The target was the phosphatase-like domain-containing, beta-lactamase hydrolase-like protein from bacteria.

Target sequence: MIIRKLTPDLAVADQLTLDDLEAVKDAGYKAVVCNRPDEEGEPHAEAEAMAKKASLLGLEFRYLPVNGGNITDRDVEQHAAVLAEVPAPALTYCRSGTRCAKLWALAEAGKRDVTTLVETVDKAGLSIVDIAHRL

Starting nanobody, numbered sequentially along the chain: QWQLVESGGGLVQAGGSLRLSCTASGFAVSKEHMGWYRQTAGNEREWVAFIFSSGRTYYADSVKGRFTISRDNAKNTVYLQMNSLKPEDTAVYYCAALFPGRLGPSWGQGTPVTVSS

In silico complex, binder last:
Amino acid sequence: MIIRKLTPDLAVADQLTLDDLEAVKDAGYKAVVCNRPDEEGEPHAEAEAMAKKASLLGLEFRYLPVNGGNITDRDVEQHAAVLAEVPAPALTYCRSGTRCAKLWALAEAGKRDVTTLVETVDKAGLSIVDIAHRL
Amino acid sequence: QWQLVESGGGLVQAGGSLRLSCTASGFAVSKEHMGWYRQTAGNEREWVAFIFSSGRTYYADSVKGRFTISRDNAKNTVYLQMNSLKPEDTAVYYCAALFPGRLGPSWGQGTPVTVSS
Repeated sequence: MIIRKLTPDLAVADQLTLDDLEAVKDAGYKAVVCNRPDEEGEPHAEAEAMAKKASLLGLEFRYLPVNGGNITDRDVEQHAAVLAEVPAPALTYCRSGTRCAKLWALAEAGKRDVTTLVETVDKAGLSIVDIAHRL
Repeated sequence: QWQLVESGGGLVQAGGSLRLSCTASGFAVSKEHMGWYRQTAGNEREWVAFIFSSGRTYYADSVKGRFTISRDNAKNTVYLQMNSLKPEDTAVYYCAALFPGRLGPSWGQGTPVTVSS
């Protein structure tokens, strides 16, 4: 588990395990959002099991699967709405964290300058240059 | 005021090479993040290569190993060296710069590249 902070209220991460949720709680996160579809790629902890474990730990959990190869405006709107509803700070995760960072950057497009968006994600150790034309 | 002027596009046979140039005025290419994107008719622009102000470079999978982005700070120019060209590389190629305080990339006018089989 690699946690990559984007703002004081939001971080992104690679795929979490059930055991990782304990460390997420201990790090002070109040909510967890999963952007990885259960059916995607190699086996991983599924959203239902993650939601049950998060509930036992007092973490709010949301399942918002997004296809990383085709992030739609609807995906961006729904993701932003969920992040506005859940308690901060929130952690979002997918396979690598990149799709989560793209969702954040697309939601912030038009509100933050393009250099700030690209540099923030780059400093966090990920890249969104392939979607810069949408920012 | 800034300007981005692309050049070096043209017609080339598959397997051939071209070097695209993006000459900047009004800012230093060494201080900005810059990239090359391309577009075919009826499609969105597609990322090709990117160079951060630090000099760190990134490439799309479809061009990795064939294309090289570089810059010459003395000439204030960013290059895209395109080797082993394929017909699917046919597109209009755009230079882009990311400026502090701007909402979205700043684009050049584009230079067309046609790769014939």

Nothing was measured experimentally; all structures and binding effects were computational predictions.

Trial 1 made the substitution G104R in CDR3, where Gly104 had only grazed the target's Val114 and Leu135. The mutant was classified as affinity-enhancing in the prediction and became the baseline. Arg104 lay against target Leu135 and hydrogen-bonded to its backbone, which probably anchored the loop. Elsewhere the binder gained contacts with target Arg112, Thr115 and Ala132, while its Phe99 lost a backbone hydrogen bond to Thr115.

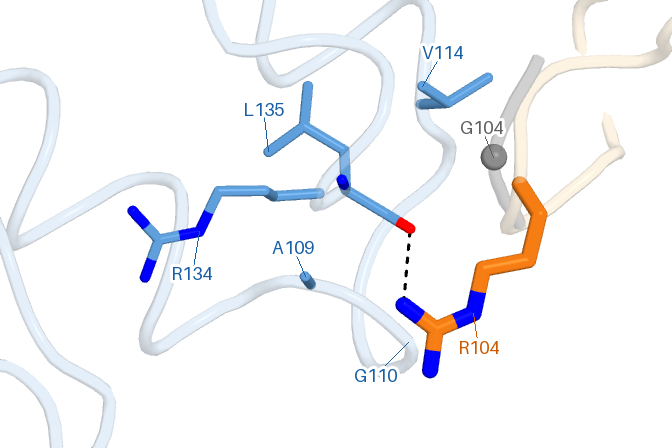
G104R is shown with the old side chain in gray, the new one in orange, and target residues, including Val114 and Leu135, in blue. Here and below, any dashes link polar atoms that lie close in one sampled model; some don't hold up in repeat predictions, and the text doesn't count them.

Trial 2 considered R104S, shortening the side chain that rested on target Leu135. Relative to the baseline, predicted affinity was neither raised nor lowered, and Arg104 stayed. Ser104 gave up the packing but kept the hydrogen bond to the Leu135 backbone, suggesting that this bond mattered more than length or positive charge.

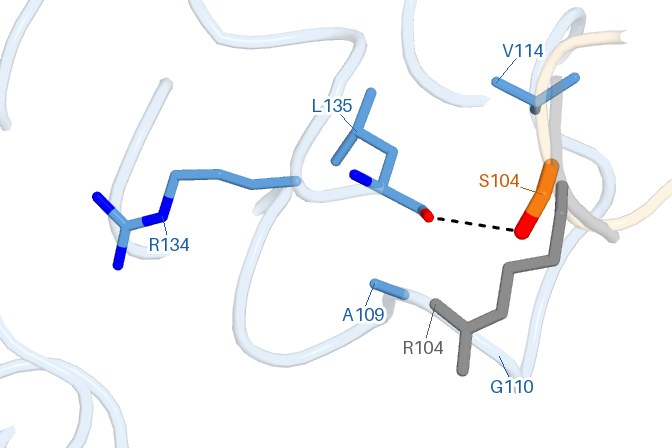
R104S is shown near target Gly110, Val114 and Leu135.

Trial 3 combined R56Y in CDR2 with R104H. Arg56 had formed a salt bridge with target Asp122, and Arg104 had held target Leu135. As a result of the pair, computed affinity held, and the baseline was unchanged. His104 preserved both the packing and the hydrogen bond, whereas Tyr56 found no stable partner. The salt bridge may have been dispensable, unless the histidine offset its loss.

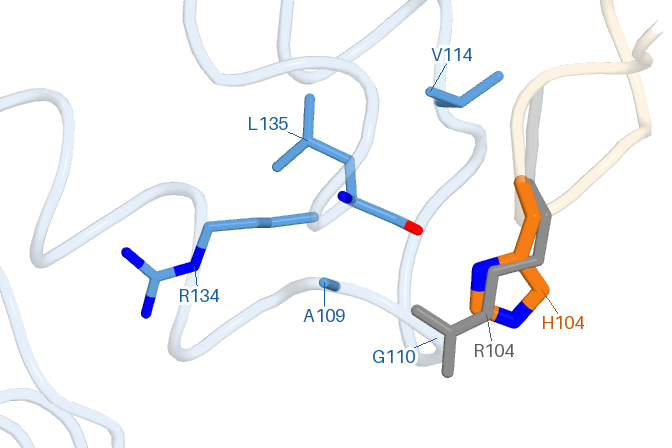
R104H is shown near target Val114, Arg134 and Leu135.

Trial 4 introduced F50Y in CDR2, where Phe50 had rested against target Val129. Here the substitution sharply lowered predicted binding and was dropped. Tyr50 could not be placed reliably, so no contacts explained the loss. One possibility was that a snug, nonpolar site had neither room nor a hydrogen-bond partner for the added hydroxyl.

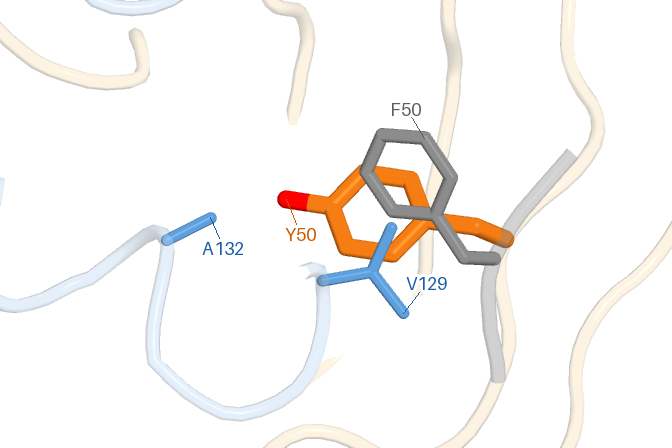
F50Y is shown with target Val129 and Ala132.

Trial 5 paired F99I and R102Q in CDR3. Phe99 had brushed target Val114 and Thr115, while Arg102 had shared a backbone-to-backbone hydrogen bond with Val114. The outcome was a predicted gain in binding, and both substitutions entered the baseline. Ile99 still touched the target only lightly, now at Asp113 too, and Gln102 kept the backbone bond. These similar contacts did not explain the gain, and neither substitution could be credited alone.

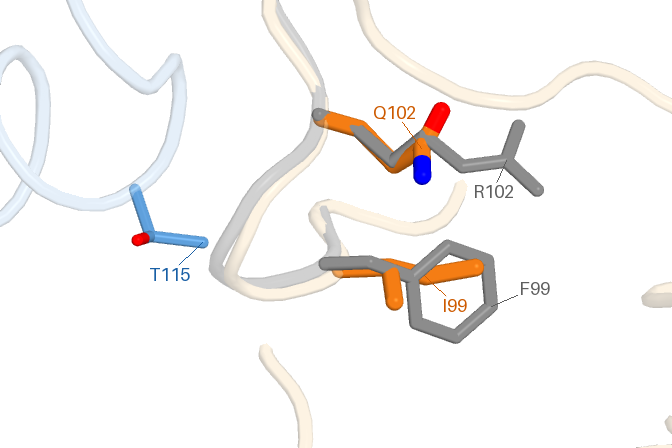
F99I and R102Q are shown with target Thr115.

Trial 6 made H33E in CDR1 and L103Y in CDR3. His33 had hydrogen-bonded to target Glu119, and Leu103 had leaned on target Gly110 and Arg112. The prediction classified this mutant as strongly affinity-reducing, and it was set aside. Glu33 placed a negative charge beside Glu119, making repulsion a likely cause, although the substitution was not tested alone. Tyr103 kept the leucine's contacts and added target Asp113. The binder's Glu44 and Tyr58 gained hydrogen bonds to target His133 and Asp122, respectively, while its Arg45 lost a backbone bond to His133.

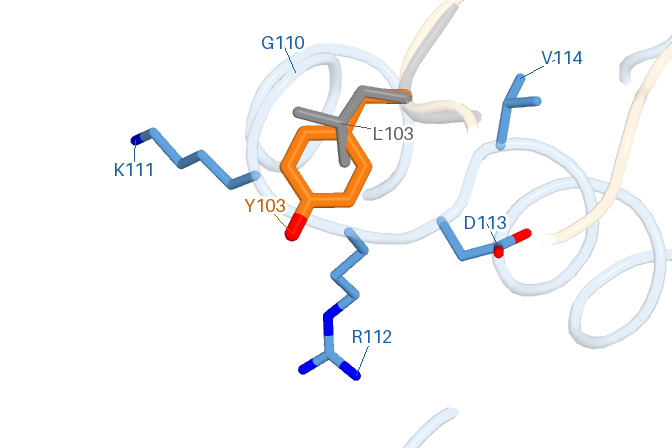
L103Y is shown with target Gly110, Arg112 and Asp113.

Trial 7 considered F50V with L103Y, replacing the ring on target Val129 and the leucine on target Gly110 and Arg112. Relative to the baseline, modelled affinity was lowered, so neither was kept. Val50 still reached Val129, Tyr103 again added target Asp113, and the binder's Glu44 engaged target His133. The small valine probably filled the space less well than phenylalanine, though a cost from Tyr103 could not be excluded.

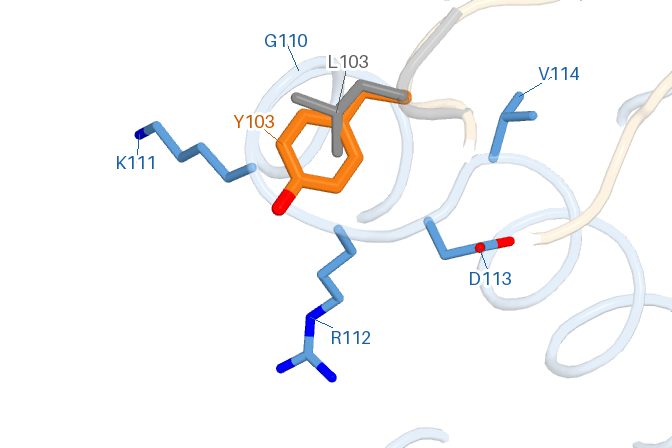
L103Y is shown along the target stretch from Gly110 to Val114.

Trial 8 changed CDR3 with P100A, G101L and R104G. Pro100 had sat against target Thr115, the Gly101 backbone had bonded to target Asp113, and Arg104 had held target Leu135. As a result of these substitutions, predicted affinity decreased, and the baseline stood. Leu101 kept its backbone bond, but Ala100 and Gly104 made only glancing contact, and the binder's Arg45 lost its bond to target His133. Releasing Leu135 plausibly contributed, since R104G reversed trial 1.

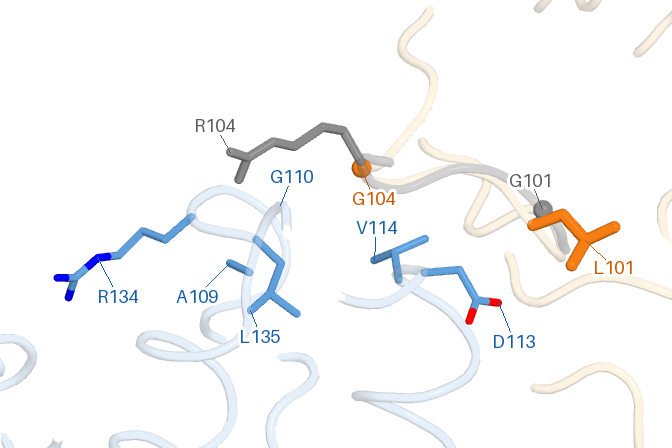
R104G and G101L are shown with target Asp113, Val114 and Leu135.

Trial 9 made F52W in CDR2, where Phe52 had covered target Val118, Asp122 and Val129. Here the larger ring kept computed binding steady and was not adopted. Trp52 touched Val118 and Asp122 but left Val129, while the binder's Glu44 gained a hydrogen bond to target His133. The site appeared to accept either aromatic side chain.

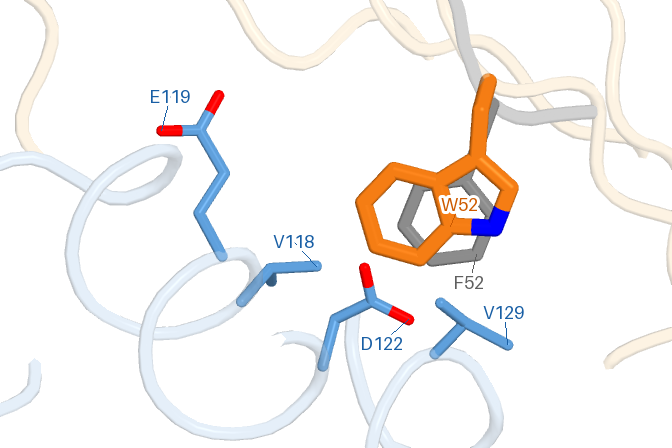
F52W is shown with target Val118, Asp122 and Val129.

Trial 10 introduced L103K, replacing the leucine against target Gly110 and Arg112. The outcome was no real change in predicted binding, and Leu103 remained. Lys103 kept both contacts and added target Lys111. Its hydrocarbon stem could probably stand in for leucine while its charged tip avoided those basic neighbours.

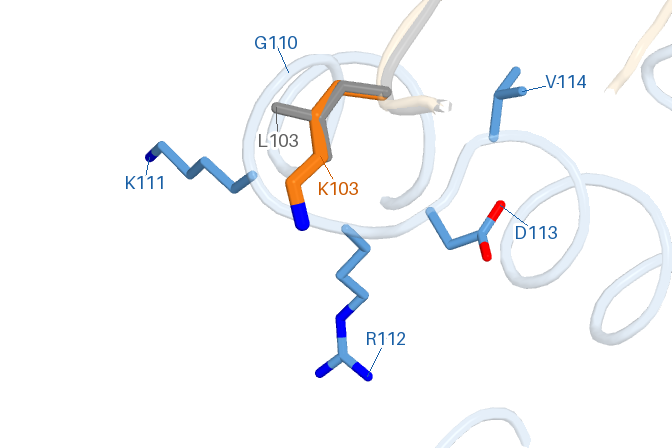
L103K is shown with target Gly110, Lys111 and Arg112.

Trial 11 combined F52W and Q102G. Phe52 had contacted target Val118, Asp122 and Val129, and the Gln102 backbone had bonded to that of target Val114. The mutant was predicted to be strongly affinity-reducing and was discarded. Trp52 kept those contacts and added a hydrogen bond to Asp122, but Gly102 lost its backbone bond, and the binder's Pro100 came away from target Thr115. Because F52W alone had been neutral, the likelier cause was that flexible glycine let CDR3 slip in this particular sequence.

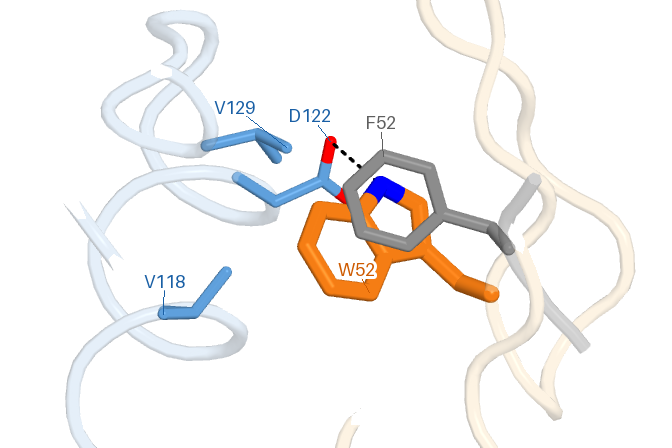
F52W is shown beside target Val118, Asp122 and Val129.

Trial 12 made Y58E in CDR2, where Tyr58 had lacked any lasting contact with the target. Relative to the baseline, expected affinity was raised, and Glu58 was carried forward. It formed a hydrogen bond to target Ser127. That bond apparently outweighed both the nearby negative charge of target Asp122 and the loss of contact between the binder's Phe52 and target Val118.

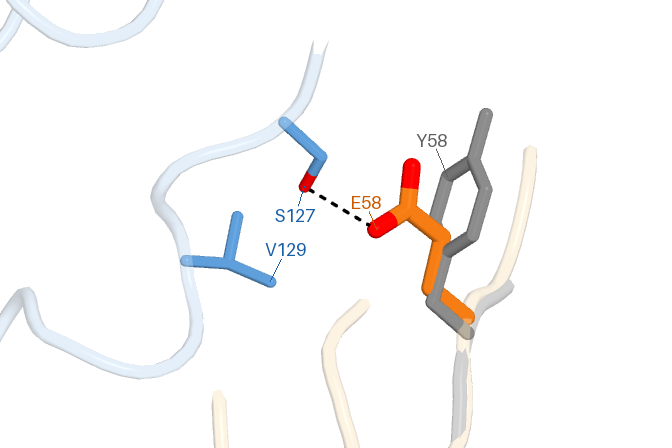
Y58E is shown with target Ser127 and Val129.

Trial 13 paired F50M with L98M in CDR3. Phe50 had rested on target Val129, and Leu98 on target Val114 and Val118. As a result of the pair, modelled affinity decreased, and both were dropped. The methionines reached the same valines, and the binder gained contacts with target Ala132 and His133, but its Glu58 lost the bond to target Ser127. That loss, or a looser fit by the flexible methionines, may have been responsible.

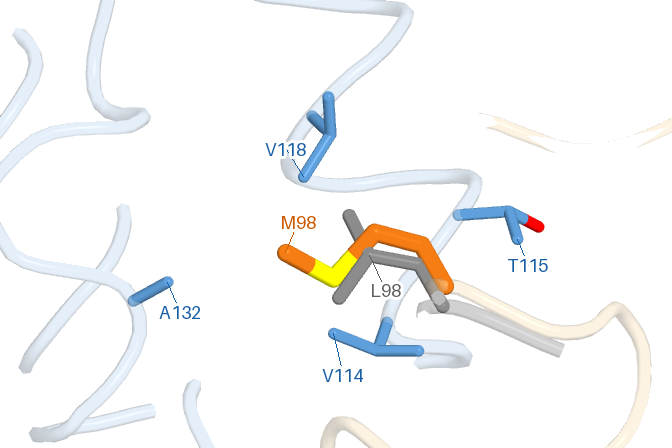
L98M is shown with target Val114, Thr115 and Val118.

Trial 14 introduced Q102Y and R104W. Gln102 had bonded through its backbone to target Val114, and Arg104 had held target Leu135. Here the substitutions lowered predicted binding and were not retained. Tyr102 kept the backbone bond, but Trp104 lay against target Gly110 instead of Leu135. The binder's Phe52 and Pro100 also lost contact with target Val129 and Thr115, respectively. The result fitted a need for the Leu135 hydrogen bond, without isolating it.

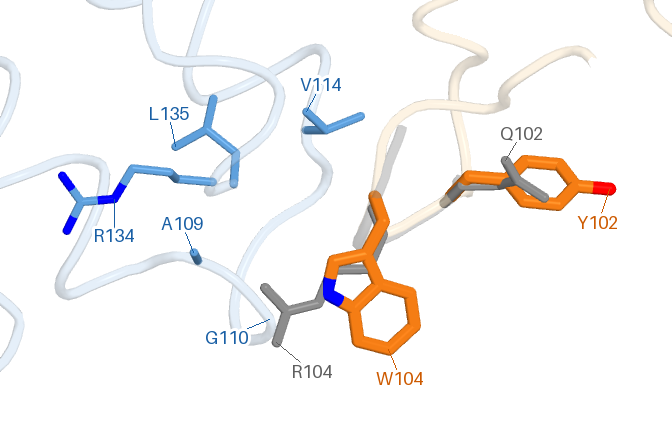
Q102Y and R104W are shown with target Gly110, Val114 and Leu135.

Trial 15 combined F52W, P100R and Q102G. Phe52 had touched target Asp122 and Val129, Pro100 had sat on target Thr115, and Gln102 had bonded to the target's Val114 backbone. The outcome was a predicted gain in binding, and all three were kept. Arg100 hydrogen-bonded to Thr115 and formed a salt bridge with target Glu119. Trp52 added target Val118, and the binder's His33 reached Thr115. Unlike in trial 11, Gly102 kept its backbone bond. Arg100 plausibly held the loop in place, although Glu58 also distinguished the two variants.

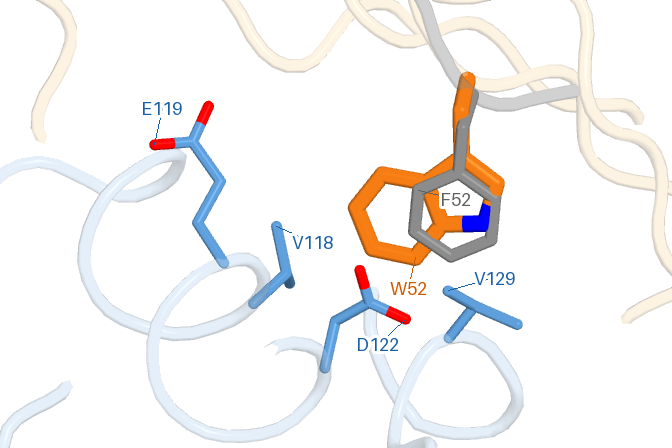
F52W is shown with target Val118, Glu119, Asp122 and Val129.

The trial 15 design ranked best overall, with predicted binding far better than that of the starting nanobody. It differed from the start by F52W, Y58E, F99I, P100R, R102G and G104R, and its interface was modelled with confidence.

Final sequence: QWQLVESGGGLVQAGGSLRLSCTASGFAVSKEHMGWYRQTAGNEREWVAFIWSSGRTEYADSVKGRFTISRDNAKNTVYLQMNSLKPEDTAVYYCAALIRGGLRPSWGQGTPVTVSS

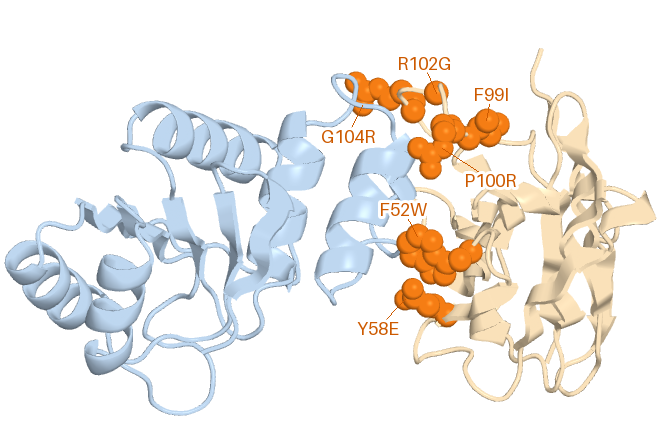
The whole final complex is shown with the target in pale blue, the binder in pale orange, and side chains that differ from the start as orange spheres.

Overall, the predictions favored nonpolar cover for the target's Val114, Val118 and Val129, supplied by the binder's Trp47, Phe50, Leu98 and an aromatic residue at position 52. Around this patch they favored polar partners: His33 and Arg100 for target Glu119, Glu58 for target Ser127, and a side chain at position 104 able to hydrogen-bond to the target's Leu135 backbone, as arginine, serine and histidine did. Binder positions 101 and 102 worked through backbone bonds to target Asp113 and Val114, and position 103 accepted leucine or lysine. The untested framework residues Tyr37, Arg45 and Trp107 together contacted target Val129, Ala132 and His133.

The predictions disfavored tyrosine at binder position 50 and glycine at 104. On the weaker evidence of combined substitutions, they also argued against valine or methionine at 50, an acid at 33, tryptophan at 104, and glycine at 102 in a loop that could not maintain the backbone bond to target Val114.